The target was an ArnR1-like winged helix-turn-helix domain-containing protein from a Desulfurococcaceae archaeon.

Target sequence: MSISTRKARELLSVLGQEFTVSDVVSKAKLSQSTARKYVNELMKKGFIVEKDGKYTVTDKGLFLLEGVSVFGKRVEENYSYIFTSENGSPIPLKVDSIEKLYIAVKYGLVPENIFRLHVERGYLTSWLSSQLGATQLARRLLGVKSLSEAVEVLEEYIDL

Starting binder, the first reference: MPEAYIDKLKDIYIQYVKSKTPEEKKKYGKRLEKAIKKLFKDFLLENREYLEKEGFKFDKFFK

Every structure and every effect on binding described here was predicted by computer rather than measured.

## Round 1: L9I and Y13I

Both mutations lay in the binder's first helix. L9 touched the target's F71 and E99, while Y13 rested against target V68, F71 and I158 and hydrogen-bonded to the I158 backbone. The predicted outcome for target engagement was a large loss, and the reference stayed. The variant could not be placed reliably. Isoleucine cannot make a side-chain hydrogen bond and fits helices less comfortably than leucine, so either mutation could have been responsible.

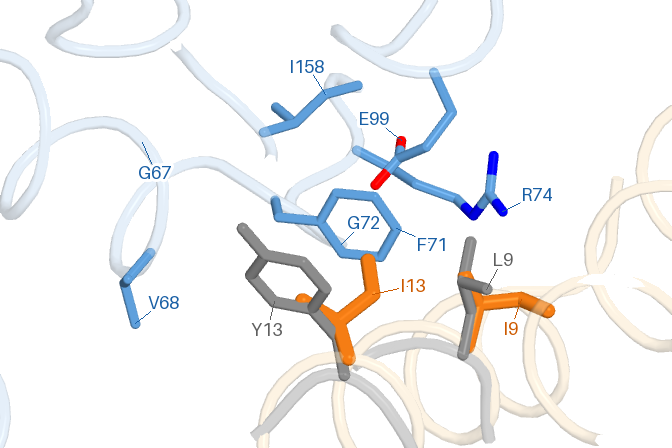
L9I and Y13I overlaid on the reference pose near target V68, F71, E99 and I158, with old side chains gray, new ones orange and target residues blue. Throughout, dashed lines are the polar contacts of just the one model drawn; the discussion ignores those that don't recur across predictions.

## Round 2: N47L and F56N

N47, in the binder's second helix, touched target L93, and F56, in the following loop, touched target L109. With N47L and F56N, the binder was predicted to hold the target far less firmly, and both were dropped. No dependable pose emerged. Putting a polar amide against L109 may have been costly, but the two effects could not be separated.

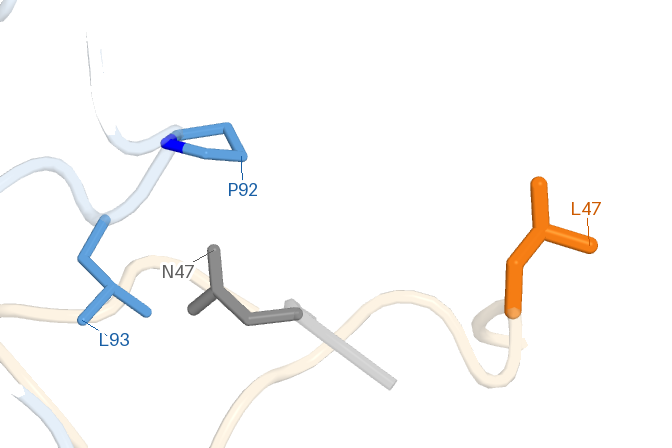
N47L overlaid on the reference pose beside target P92 and L93.

## Round 3: Y13F and F56L

Y13F removed the hydroxyl from the tyrosine bonded to target I158, and F56L shrank the side chain against target L109. Introducing them was predicted to lower binding sharply, so the reference stood. The pose was again uncertain. Both residues stayed hydrophobic, suggesting that the hydrogen bond at 13, the ring at 56, or both mattered.

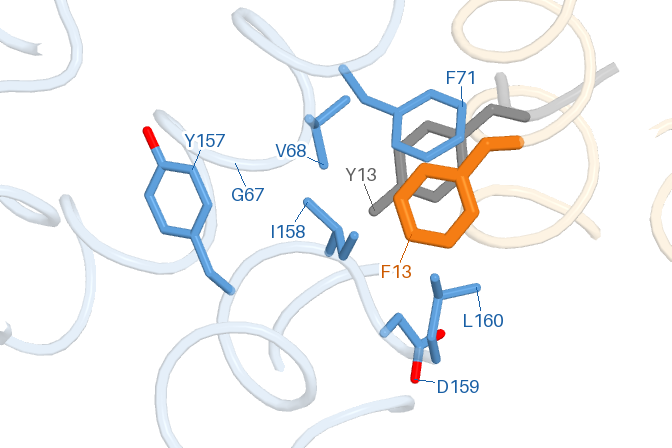
Y13F overlaid on the reference pose near target V68, F71 and I158.

## Round 4: P2S and I36F

P2, at the binder's N-terminus, had no lasting contact, while I36 in the second helix touched target F71. The predicted outcome was an improvement, and the variant became the reference. S2 stayed clear of the target, but F36 reached target E99, Y102, I103 and L160. The larger ring probably filled this mostly hydrophobic patch better, although I36F was never tested alone.

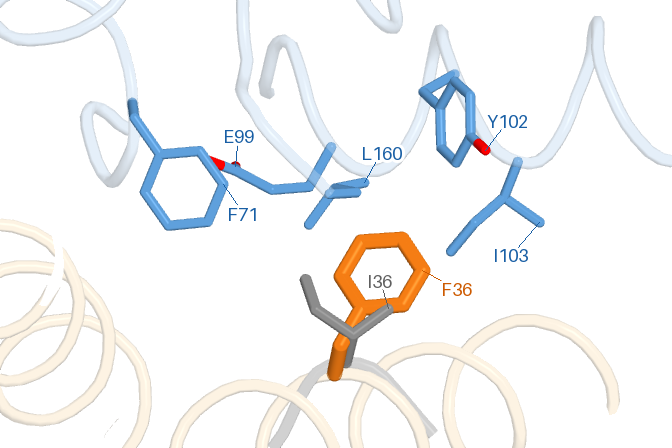
I36F among target F71, E99, Y102, I103 and L160.

## Round 5: K37F and F43M

In the binder's second helix, K37 made no regular contact and F43 lay against target K100, I103 and L109. With these mutations, the binder was expected to hold the target less firmly, and neither was kept. F37 found no partner, M43 lost L109, and binder K10 lost its bond to target S69. A flexible methionine may have covered the patch less well than a ring.

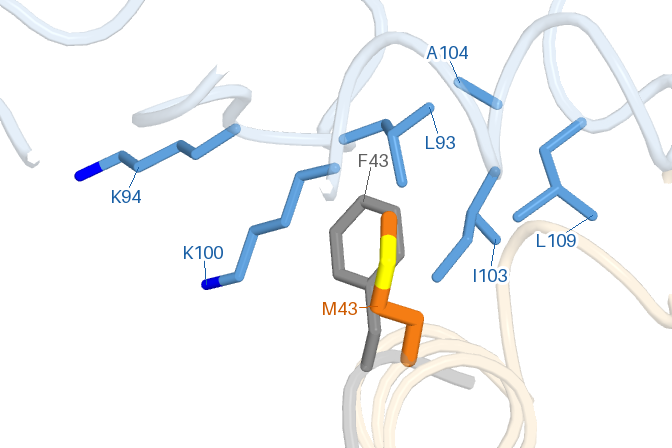
F43M near target K100, I103 and L109.

## Round 6: I6M

I6, early in the binder's first helix, touched target R74. Introducing I6M was predicted to raise binding, and it joined the reference. M6 touched target G72 as well as R74, and the backbone of binder M1 gained a hydrogen bond to R74, although some packing elsewhere was lost. The longer, unbranched side chain probably followed this target loop more closely.

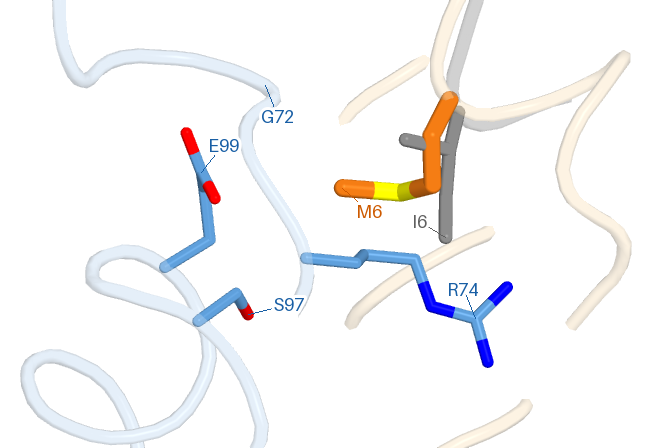
I6M beside target G72 and R74.

## Round 7: K10L and F56N

Binder K10 hydrogen-bonded to the backbone of target V68, S69 and F71, while F56 now touched target G108 and L109. The computed outcome was a large loss of engagement, leaving the reference unchanged. The complex had no trustworthy arrangement. Leucine cannot donate lysine's hydrogen bonds, and asparagine offers little hydrophobic surface, so both were plausible causes.

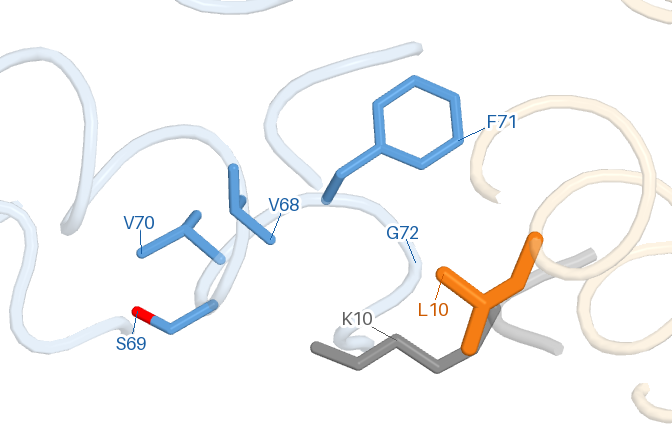
K10L near target V68, S69 and F71.

## Round 8: K10R and F43L

K10R kept the positive charge facing the backbone of target V68, S69 and F71, and F43L removed the ring against target K100 and I103. The binder was predicted to hold the target much less firmly, and the pair was discarded. No pose was convincing. Arginine's broad, flat tip may not fit where lysine's compact one did, though F43L could also explain the result.

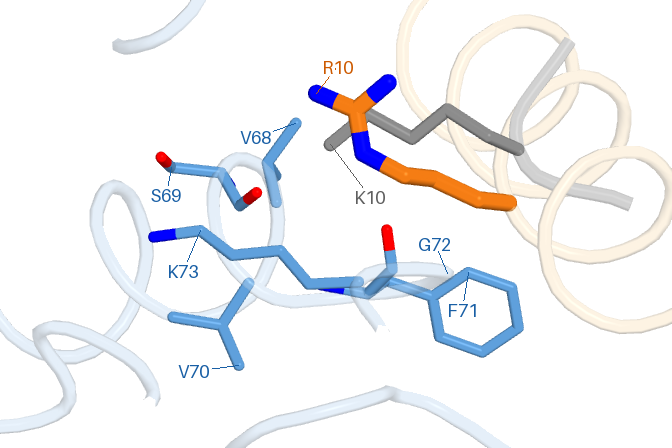
K10R overlaid on the reference pose near target V68, S69 and F71.

## Round 9: K10L

This time the lysine bonded to target V68, S69 and F71 was replaced alone. Introducing K10L was predicted to lower binding greatly, and the reference remained. L10 touched F71 but made none of the hydrogen bonds. Backbone carbonyls at the end of a helix welcome a positive donor, which probably explains why hydrophobic contact was no substitute.

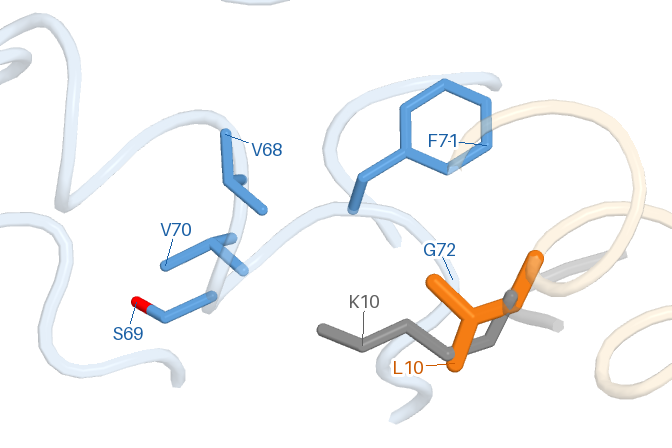
K10L beside target V68, S69, F71 and G72.

## Round 10: S2F and Y16Q

Binder S2 only grazed target R74, while Y16 in the first helix lay against target R6 and hydrogen-bonded to it. The predicted outcome was a large loss, and neither mutation was carried forward. F2 reached target K100, and Q16 only brushed target R6 and D159. The bonds from binder M1 to target R74 and binder Y13 to target I158 also vanished, so the first helix may have been unsettled from either end.

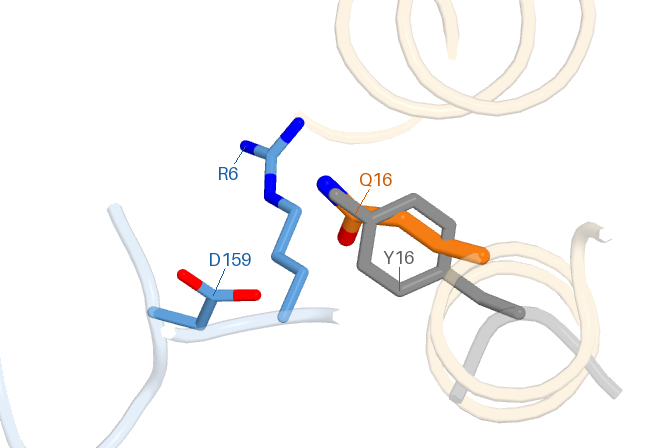
Y16Q near target R6 and D159.

## Round 11: Y13K and K41Q

Y13 still touched target V68, F71 and I158, bonding to the last, while K41 in the second helix had no regular partner. With Y13K and K41Q, the binder was predicted to hold the target more firmly, and this became the reference. K13 kept the F71 contact and the I158 bond, adding a backbone hydrogen bond and a salt bridge to target D159. Q41 made no contact, making K13 the likelier contributor. Lysine, like tyrosine, offers a donor at long reach, which the isoleucine and phenylalanine variants lacked.

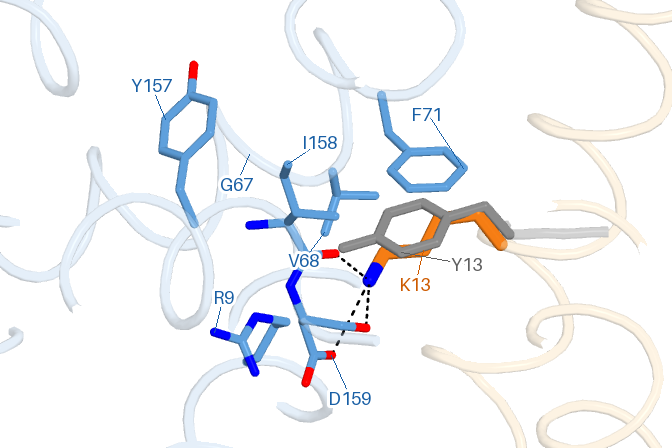
Y13K near target F71, I158 and D159.

## Round 12: K20R and F36G

K20, in the loop between the binder's helices, skimmed target E10 and A28, while F36 sat against target E99, Y102, I103 and L160. Introducing these mutations was expected to lower binding steeply, and both were rejected. The variant found no reliable placement. F36G was the likelier cause, since glycine would empty that patch and weaken the helix.

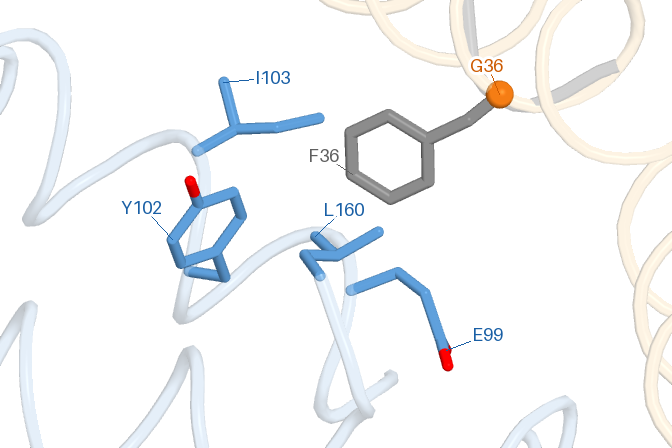
F36G near target E99, Y102, I103 and L160.

## Round 13: M1Y and F40Y

Binder M1 bonded through its backbone to target R74, and F40 in the second helix touched target I103 and Y107. The computed outcome was a large loss, so the reference stayed. With the pose uncertain, contacts offered no explanation. An unpaired hydroxyl at 40 might have been unwelcome, but M1Y could not be excluded.

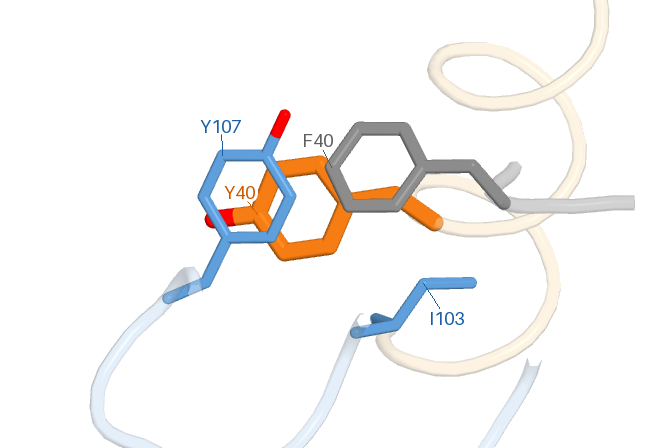
F40Y beside target I103 and Y107.

## Round 14: F43Y and L44K

Binder F43 touched target K100 and I103, and its neighbor L44 lightly met target L109. With these mutations, the binder was predicted to hold the target far less firmly, and they were dropped. Y43 made wider contact and bonded to the backbone of target K94, but K44 left the target, and binder K10 and V17 lost contacts. A charge beside the hydrophobic face, or a shift caused by the tyrosine, may have outweighed the new bond.

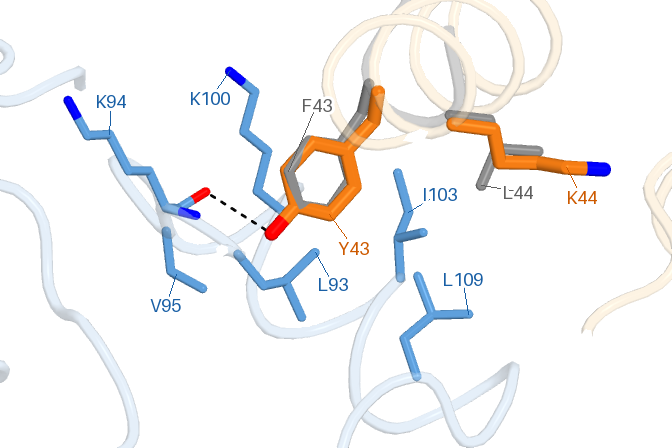
F43Y and L44K near target K94, K100, I103 and L109.

## Round 15: V17I

V17, late in the binder's first helix, touched target R9 and V68. Introducing V17I was predicted to leave binding about the same, and the reference kept valine. I17 retained V68 but lost R9, with small gains and losses elsewhere. The extra carbon seemed tolerated without being useful.

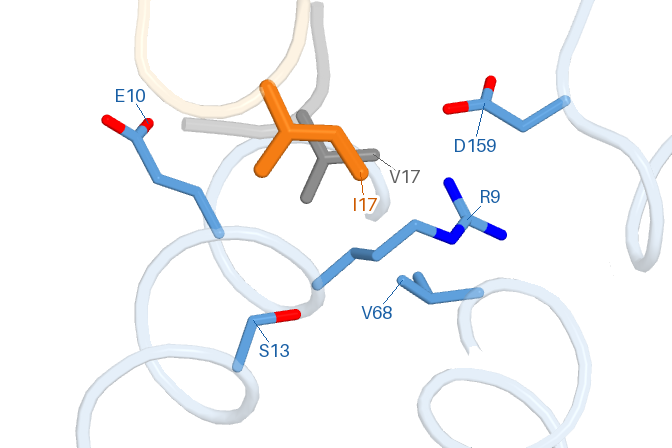
V17I near target R9 and V68.

## Round 16: N47L

Binder N47, which touched target L93, was now mutated alone. The predicted outcome was a large loss, and asparagine stayed. L47 touched target P92 as well as L93, but distant hydrogen bonds broke, from binder K10 to target S69 and from binder K13 to target D159. The local contacts did not explain the loss, though leucine may have nudged the whole binder out of position.

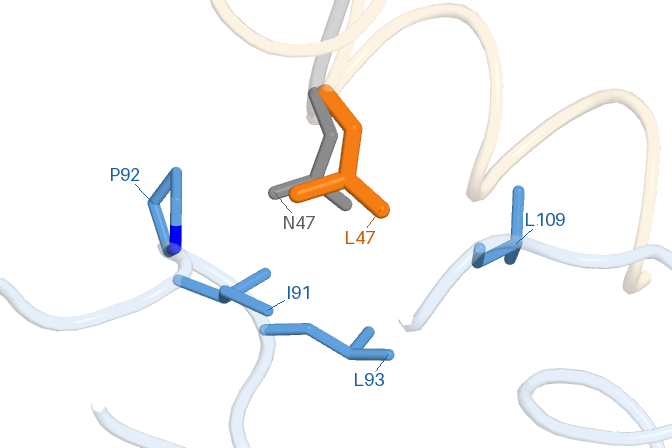
N47L beside target P92 and L93, with the old binder overlaid on the new pose.

## Round 17: M6S and F61T

M6 lay along target G72 and R74, and F61 in the binder's tail touched target Y107. With M6S and F61T, the binder was expected to hold the target less firmly, and the reference stood. S6 hydrogen-bonded to R74 but lost G72, T61 no longer reached Y107, and a salt bridge from binder E46 to target K100 disappeared. The new bond apparently did not repay these losses.

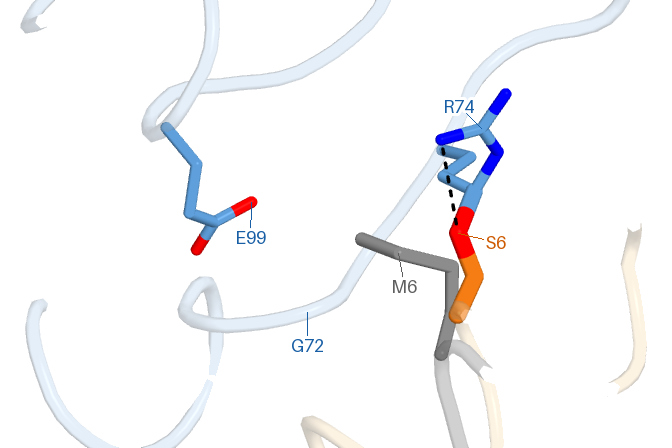
M6S near target G72 and R74.

## Round 18: E3D and K25R

E3 in the binder's first helix grazed target R74, and K25 in the second now only brushed target E10. Introducing E3D and K25R was predicted to raise binding, and both were kept. D3 formed a salt bridge with R74. R25 lay against target R6 despite their like charges, while binder Y16 lost its side-chain contacts there. The salt bridge was the more obvious benefit, but neither mutation was isolated.

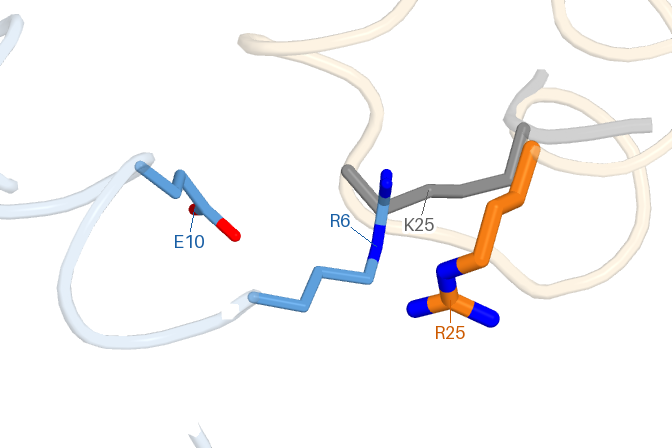
K25R near target R6 and E10.

## The final design

The round 18 variant was the best overall, carrying P2S, E3D, I6M, Y13K, K25R, I36F and K41Q. It had a confidently modelled interface and was predicted to bind far better than the starting design.

Final sequence: MSDAYMDKLKDIKIQYVKSKTPEERKKYGKRLEKAFKKLFQDFLLENREYLEKEGFKFDKFFK

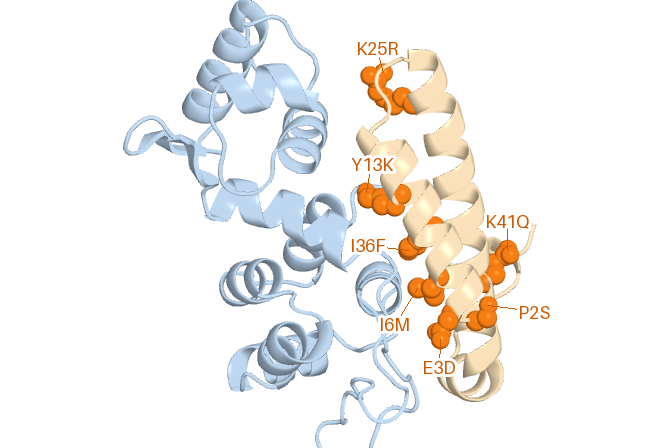
The final complex, with the target pale blue, the binder pale orange and side chains that differ from the start as orange spheres.

On the binder's first helix, the predictions favored hydrogen-bond donors facing the target's backbone: lysine at 10 for V68, S69 and F71, and lysine at 13 for I158 and the acidic D159. Near target R74, they favored methionine at 6 and, less certainly, aspartate at 3. Valine and isoleucine served about equally at 17.

Along the second helix and tail, they favored phenylalanines at 36, 40, 43, 56 and 61, covering target Y102, I103, Y107, L109 and L160, although that evidence came from paired mutations. Asparagine was preferred to leucine at 47, beside target L93.

The predictions argued against purely hydrophobic side chains at 10 and 13, and against shrinking the phenylalanines or adding hydroxyls to those at 40 and 43. Extra local contacts were also a poor guide when the hydrogen bonds of binder K10 and K13 were disturbed.